# Side-chain substitutions in a minibinder for a Bosea STAS/SEC14 protein

The target is a STAS/SEC14 domain-containing protein from Bosea.

Target sequence: MQVVDDRAWPLVRLTVPKVIADDEADAVIAALEAVIARGSRFALIFDGPERPEASPRFDRLYREWSRRRRGDLGRLVLGAVRIERDETRRRAMLGTMLDAALAAIMPYPFKVVGSEAEAQQMAEAWLEAGP

Starting binder sequence: HGDVPFEPLIGMMEPDVLFDLFDEYANKMIAIRDEPSDHAKDEIALRGVKMIAEALKRQYVGDNEELKEQYRRVIKKLDPLIELKKRRREAEEQ

Modelled complex:
């Protein structure tokens, strides 16, 4: 299973699988940790289901990891963009109120787009605007 | 599943983590409530966070008593903040 694709660093792609089993959990967390461990700023493209069917082990490990790394995520992630190809779902994700809420609680800029091309353009803009 | 979608990974996947983020945000807004701010923008953001919290309550909390308590704690903080920002926005518009 390949969740993280950082071959185009500092552009990182996360392809979230539909299912994350107990015996896959440690490997997924290790892949996420490896991105942060690089120590340099990067942009994220998310693809895949909003909420995977994840094992209890993954849920516990992810919660622990995200809490430990939340500060680093805010420091290192220049922005994140999710691809939601379904127009109805994307429209439900896009709205002044939801955008404002995500800006208030997310540790980095977050956008939702409808295509791979739009996601690439957004991520490249963040990389160009970064320090 | 017709409500608000959520990001699956970095810091946002589980209802208890999301409620923790909402609680942190609410505590921050309480702490700075007397500082100058864009009250209309604050009100929109607070209402948005409440909307997400309500969607999580409907979709994912179920009979889990710990999650129910997290939800109640968050709403108990958000409602007065929303009312405060609404009143301040209205005062500025007059």
């Amino acid at each position: 299973m390949q969740v993280v694709d950082d071959r185009a660093w500092p552009l990182v792609r996360l392809t979230v699988p539909k299912v994350i089993a107990d015996d896959e959990a440690d490997a997924v967390i290790a892949a996420l940790e490896a991105v942060i461990a690089r120590g340099s700023r990067f942009a994220l493209i998310f693809d895949g289901p909003e909420r995977p069917e994840a094992s209890p082990r993954f849920d516990r490990l992810y919660r622990e990891w995200s809490r430990r790394r939340r500060g680093d995520l805010g420091r290192l992630v220049l922005g994140a963009v999710r691809i939601e190809r379904d127009e109805t779902r994307r429209r439900a994700m896009l709205g002044t109120m939801l955008d404002a809420a995500l800006a208030a609680i997310m540790p980095y800029p977050f956008k939702v787009v409808g295509s791979e091309a739009e996601a690439q353009q957004m991520a490249e803009a963040w990389l160009e605007a970064g320090p | 599943h017709g409500d608000v979608p959520f990001e699956p990974l970095i810091g946002m996947m589980e209802p208890d983590v999301l409620f923790d983020l909402f609680d942190e945000y609410a505590n921050k807004m309480i702490a700075i409530r007397d500082e100058p701010s864009d009250h209309a923008k604050d009100e929109i953001a607070l209402r948005g966070v409440k909307m997400i919290a309500e969607a999580l309550k409907r979709q994912y909390v179920g009979d889990n008593e710990e999650l129910k308590e997290q939800y109640r704690r968050v709403i108990k903080k958000l409602d007065p903040l929303i009312e405060l920002k609404k009143r301040r926005r209205e005062a500025e518009e007059q």

Every structure and every effect on binding described here comes from computation rather than experiment.

1. Does lysine in place of Ile10 make the binder hold on more tightly or more loosely? This loop isoleucine only grazes the target's Phe46 and Tyr62. Neither: predicted binding is about the same, so the starting design remains the running best. Lys10 still brushes Tyr62, while the binder's Met13, Val17 and Tyr60 lose contacts. Ile10 probably contributes little in this pose.

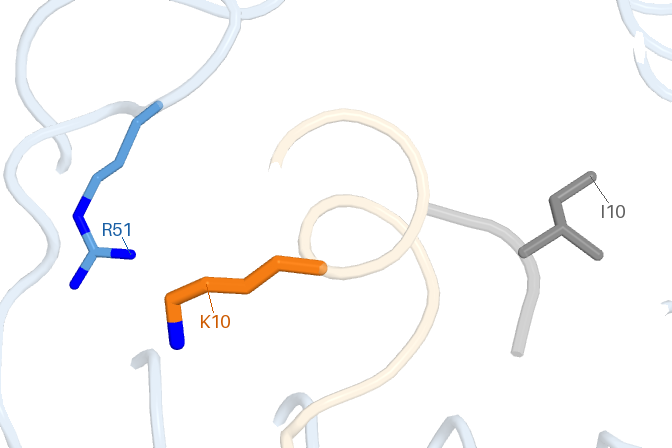
Lysine in place of Ile10 near target Arg51, with the old binder laid onto the new pose, the old side chain gray, the new one orange and the target blue. These views use one predicted model apiece and draw its polar contacts as dashes; some don't hold up in repeat predictions, and the text doesn't count them.

2. True or false: phenylalanine in place of Arg47, which rests against target Met97 from the binder's second helix, weakens binding? True, and by a large margin in the prediction. The candidate has no reliable pose, so contacts cannot explain the loss. Arg47 stays.

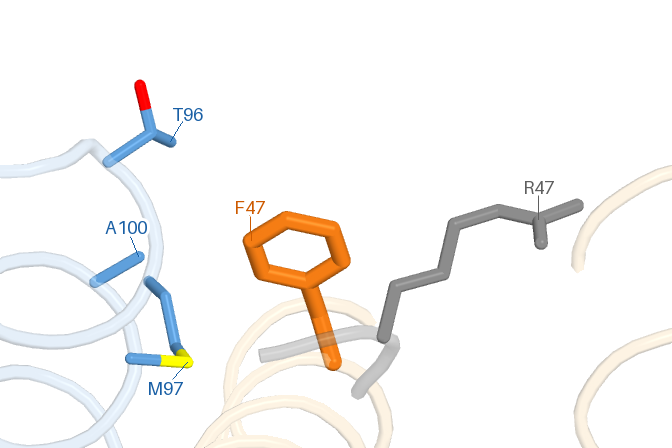
Phenylalanine in place of Arg47, with target Thr96, Met97 and Ala100.

3. Do aspartate in place of Glu7 and tyrosine in place of Glu24 reduce affinity? Glu7, in a loop, skims the target's Glu50, Arg82 and Phe110, while Glu24, in the first helix, forms a salt bridge with target Arg70. Yes, predicted affinity falls sharply, and neither substitution is kept. The binder cannot be placed with confidence. Losing the charge opposite Arg70 is a plausible cause, but the two effects cannot be separated.

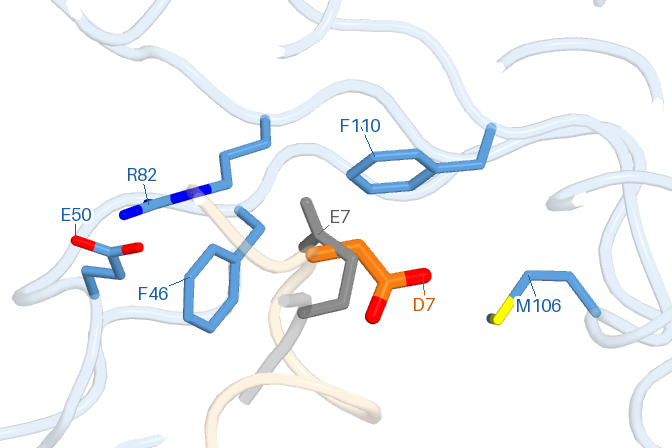
Aspartate in place of Glu7, with target Glu50, Arg82 and Phe110 among the residues shown.

4. Does alanine in place of Asp16 help or hurt? This first-helix aspartate lies against target Arg63 and forms a salt bridge with it. It helps predicted binding greatly, and this candidate becomes the running best. Ala16 still touches Arg63, which now pairs with the binder's Glu66. Binder Val17 gains contact with target Tyr62 and Ser66, although binder Met13 loses its backbone hydrogen bond to target Arg51. Small and helix-friendly, alanine may let the helix settle better while other acidic residues satisfy Arg63.

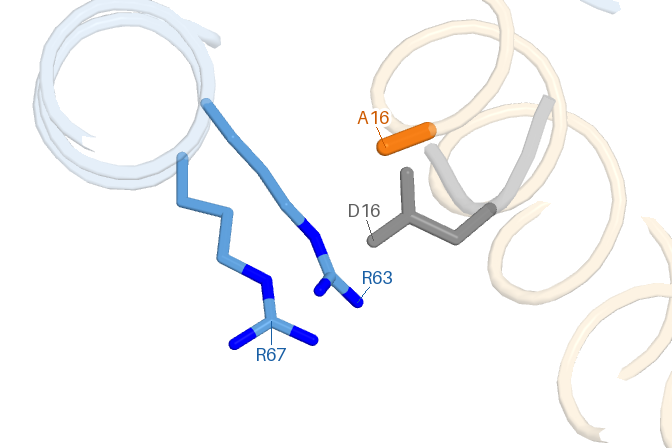
Alanine in place of Asp16, with target Arg63 and Arg67.

5. Is binding tighter or looser with isoleucine in place of Val17, a first-helix residue nestled against the target's Tyr62, Arg63 and Ser66? Looser, according to the prediction, so valine stays. Ile17 keeps Tyr62 and Arg63 but loses Ser66, suggesting that even one extra carbon fits awkwardly here.

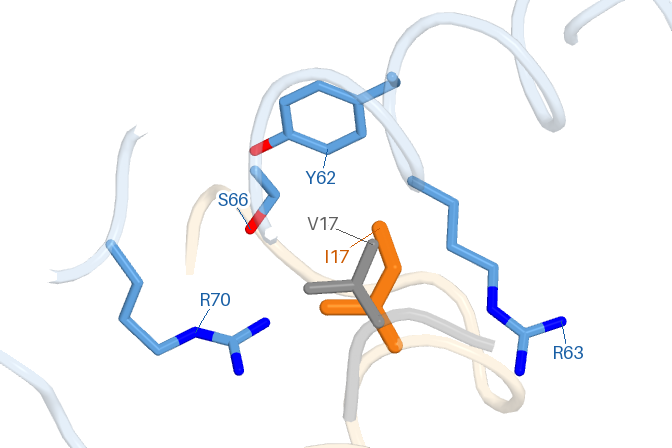
Isoleucine in place of Val17, with target Tyr62, Arg63, Ser66 and Arg70.

6. True or false: methionines in place of both Val17 and Val49 make a weaker binder? Val17 meets target Tyr62, Arg63 and Ser66, and Val49, in the second helix, meets target Ala101 and Ile105. True, modelled binding weakens, and both valines remain. The methionines keep those partners, but the binder's Glu14 loses its salt bridge to target Arg51, and its Ala16 parts from Arg63. Longer side chains may nudge the surfaces apart, though neither substitution can be blamed alone.

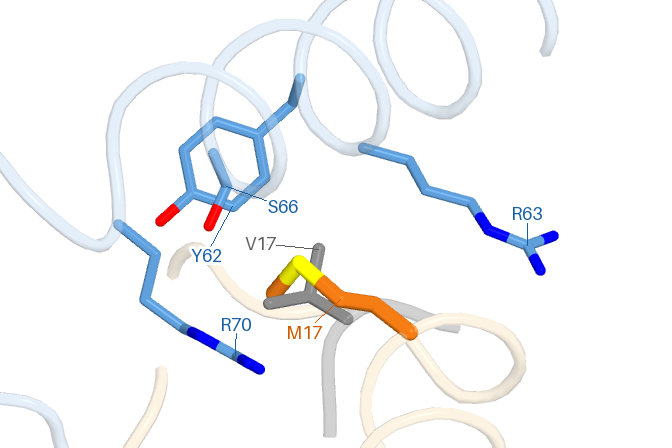
Methionine in place of Val17, with target Tyr62, Arg63, Ser66 and Arg70.

7. Does affinity drop with aspartate back in place of Ala16 and glutamine in place of Leu21? Both old residues are in the first helix, touching target Arg63 and Arg70 respectively. Yes, computed affinity drops, and the running best stands. Asp16 now pairs with target Arg67, while Gln21 only grazes target Arg70 and Ile105. The pose shifts, and binder Leu9 leaves target Met93 and Leu98. Undoing the favorable alanine probably matters, but glutamine's share is unknown.

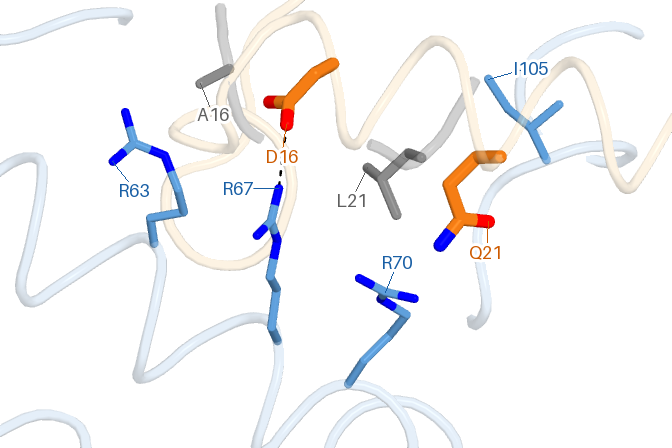
Glutamine in place of Leu21 and aspartate in place of Ala16, with target Arg63, Arg67, Arg70 and Ile105.

8. Does tryptophan in place of Asp20 help or hurt? From the first helix, this aspartate forms salt bridges with the target's Arg63 and Arg67. It hurts predicted binding, so Asp20 is retained. Trp20 makes only glancing contact with target Arg70, and the bridge between binder Glu66 and Arg63 disappears too. A bulky neutral ring seems a poor exchange for a negative charge facing arginines.

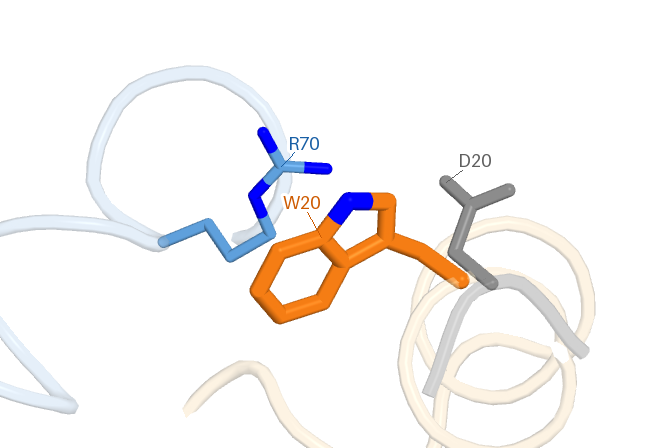
Tryptophan in place of Asp20 near target Arg70, with the old binder laid onto the new pose.

9. Does isoleucine in place of Leu9 tighten or loosen binding? This loop leucine sits against the target's Met93, Leu98 and Leu102. Neither: the candidate is expected to bind about as well, and the running best is unchanged. Ile9 contacts target Leu73 instead, and binder Met13 regains its backbone hydrogen bond to target Arg51. The loop may be trading one comparable arrangement for another.

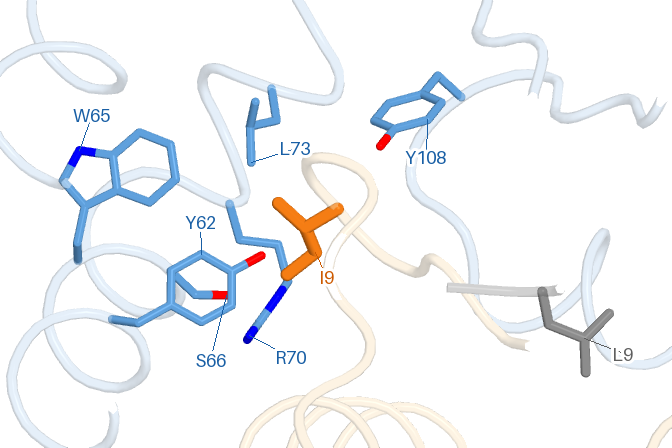
Isoleucine in place of Leu9 near target Tyr62, Trp65, Leu73 and Tyr108, with the old binder laid onto the new pose.

10. True or false: histidine in place of Ala45, which faces target Ala100 from the second helix, weakens binding? True, the predicted loss is large, and alanine stays. His45 still touches Ala100, but its neighbor Ile44 loses target Met97. Two facing alanines allow helices to approach closely, and a ring probably wedges them apart.

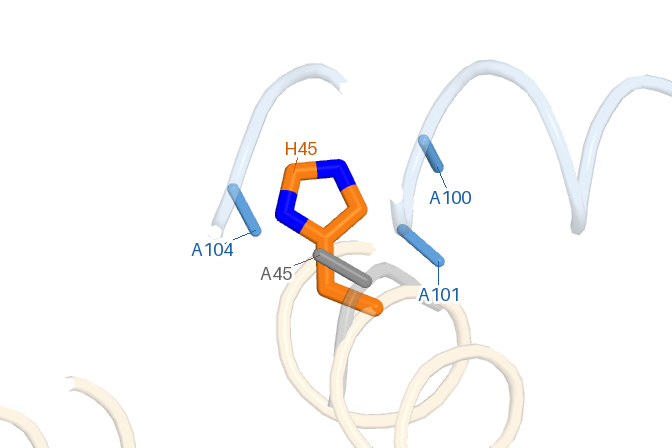
Histidine in place of Ala45, with target Ala100, Ala101 and Ala104.

11. Does tyrosine in place of Glu66 reduce affinity? This third-helix glutamate forms a salt bridge with target Arg63. Yes, modelled affinity is lower, so glutamate is kept. Tyr66 lies against Arg63 and hydrogen-bonds to it, but these neutral contacts apparently do not make up for the charge pair.

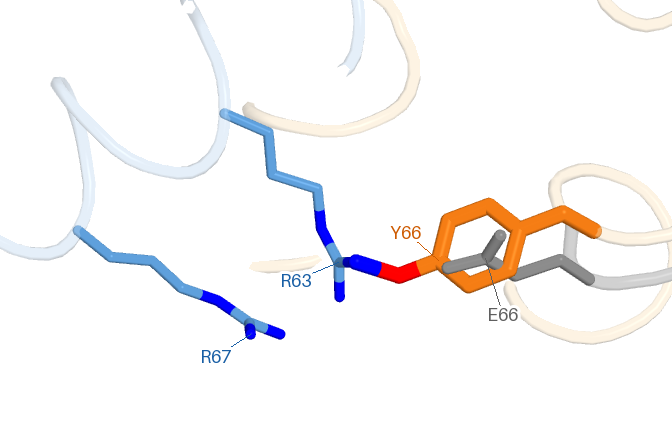
Tyrosine in place of Glu66, with target Arg63 and Arg67.

12. Does proline in place of Glu14 help or hurt? This loop glutamate touches target Tyr62 and forms a salt bridge with target Arg51, but also sits near the target's negatively charged Asp59. It helps predicted binding, giving a new running best. Pro14 rests against Asp59 and Tyr62, while binder Met12 leaves Tyr62 and gains target Val3 and Pro17. Removing the repulsion and stiffening the loop may together outweigh the lost salt bridge.

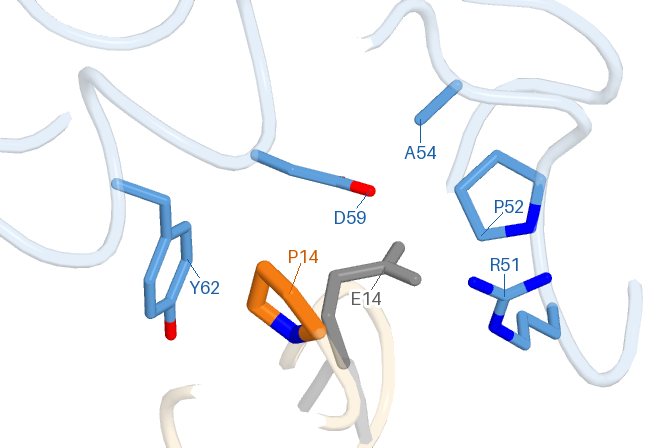
Proline in place of Glu14, with target Arg51, Asp59 and Tyr62 among the residues shown.

13. Is binding tighter or looser with proline in place of Met12? This loop methionine reaches into a hydrophobic cluster of target Val3, Val16, Pro17, Leu32, Pro52 and Phe58. Neither: computed binding hardly moves, and Met12 stays. Pro12 touches target Val16, Phe58 and Tyr62, and binder Ile10 gains target Met106 and Phe110, which may compensate for proline's shorter reach.

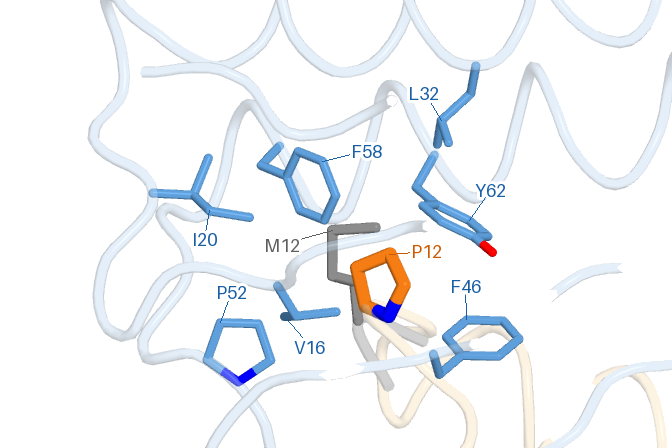
Proline in place of Met12, with target Val16, Leu32, Phe58 and Tyr62 among the residues shown.

14. True or false: methionine in place of Leu9, together with glutamate in place of Leu21, weakens binding? Leu9 now touches the target's Met93, Leu98, Leu102, Phe110 and Val112, and Leu21 leans on target Arg70. True, predicted binding is weaker, and both leucines stay. Glu21 gains a salt bridge with Arg70, but Met9 merely brushes Phe110. Lost hydrophobic packing may outweigh the new charge pair, though neither substitution is tested alone.

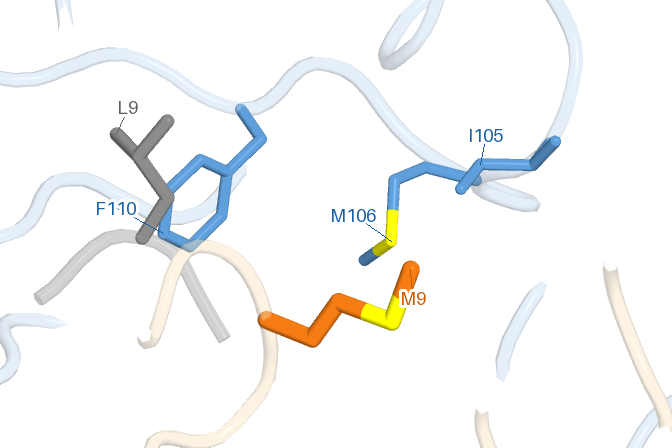
Methionine in place of Leu9 near target Ile105, Met106 and Phe110, with the old binder laid onto the new pose.

15. Do leucine in place of Phe6 and isoleucine in place of Phe22 reduce affinity? In the running best, loop residue Phe6 has no lasting target contact, while Phe22, in the first helix, touches target Ile105. No, they raise predicted affinity, and both join the running best. Leu6 also lacks a steady partner, Ile22 keeps Ile105, and binder Leu21 gains target Pro107. A smaller residue at 22 might improve the local fit, but the credit belongs to the pair.

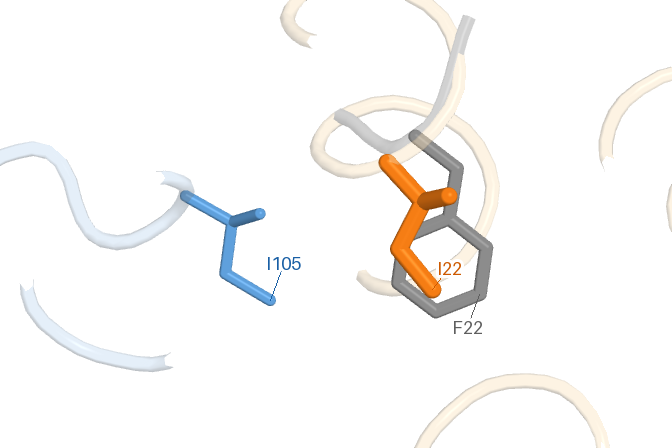
Isoleucine in place of Phe22, with target Ile105.

16. Does phenylalanine in place of Val49 help or hurt? This second-helix valine sits against target Ala101 and Ile105. It hurts modelled binding badly, so valine stays. Phe49 keeps both partners and adds target Ala104, but binder Ile22 loses Ile105, and binder Leu21 trades target Pro107 for Ile105. The ring probably crowds a patch shared by the binder's first two helices, which also fits the loss in the candidate carrying methionine here.

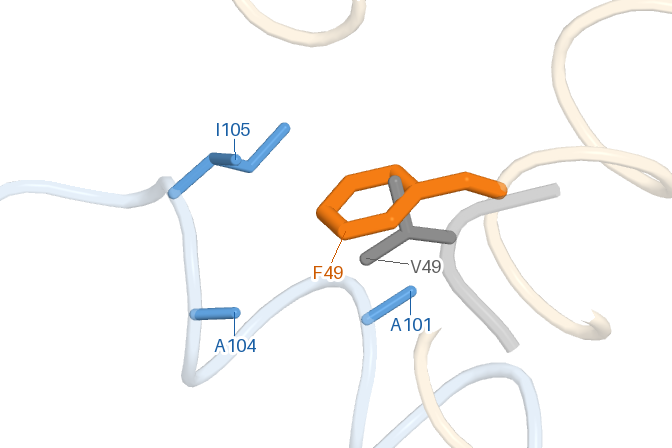
Phenylalanine in place of Val49, with target Ala101, Ala104 and Ile105.

The best design overall is candidate 15, which carries leucine in place of Phe6, proline in place of Glu14, alanine in place of Asp16 and isoleucine in place of Phe22. Its interface is modelled with confidence, and its predicted binding is far better than that of the starting design.

Final binder sequence: HGDVPLEPLIGMMPPAVLFDLIDEYANKMIAIRDEPSDHAKDEIALRGVKMIAEALKRQYVGDNEELKEQYRRVIKKLDPLIELKKRRREAEEQ

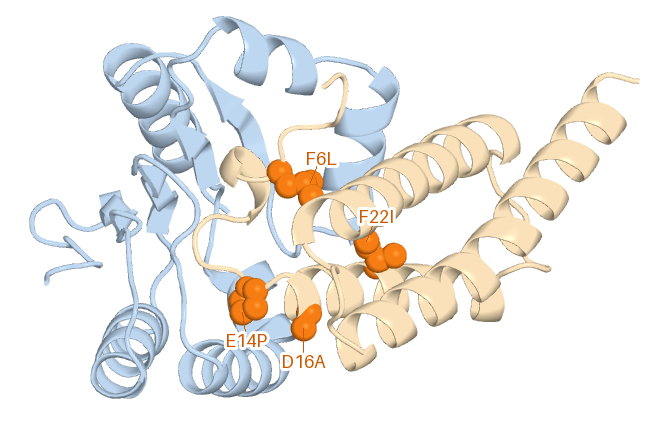
The whole final complex, with the target pale blue, the binder pale orange and the side chains that differ from the start as orange spheres.

So what does this target want from a binder? Opposite its Arg63, Arg67 and Arg70, the predictions favor acidic side chains: the binder's Asp20 and Glu66, and probably Glu24. Yet a salt bridge does not guarantee the best choice. Alanine is preferred to aspartate at binder position 16, and proline to glutamate at 14, beside target Asp59.

Along the target's hydrophobic stretch from Met97 to Ile105, the predictions favor compact nonpolar binder residues: Ala45, Val49 and Ile22, the last tested only alongside Leu6. They also favor arginine over phenylalanine at 47, and valine at 17 against target Tyr62 and Arg63. In the binder's loop, Leu9 and Met12 reach hydrophobic patches, though isoleucine at 9 or proline at 12 does about as well.

The changes to avoid, according to the predictions, are extra bulk at binder positions 17, 45 and 49, and aromatic rings in place of the acidic residues that face the target's arginines.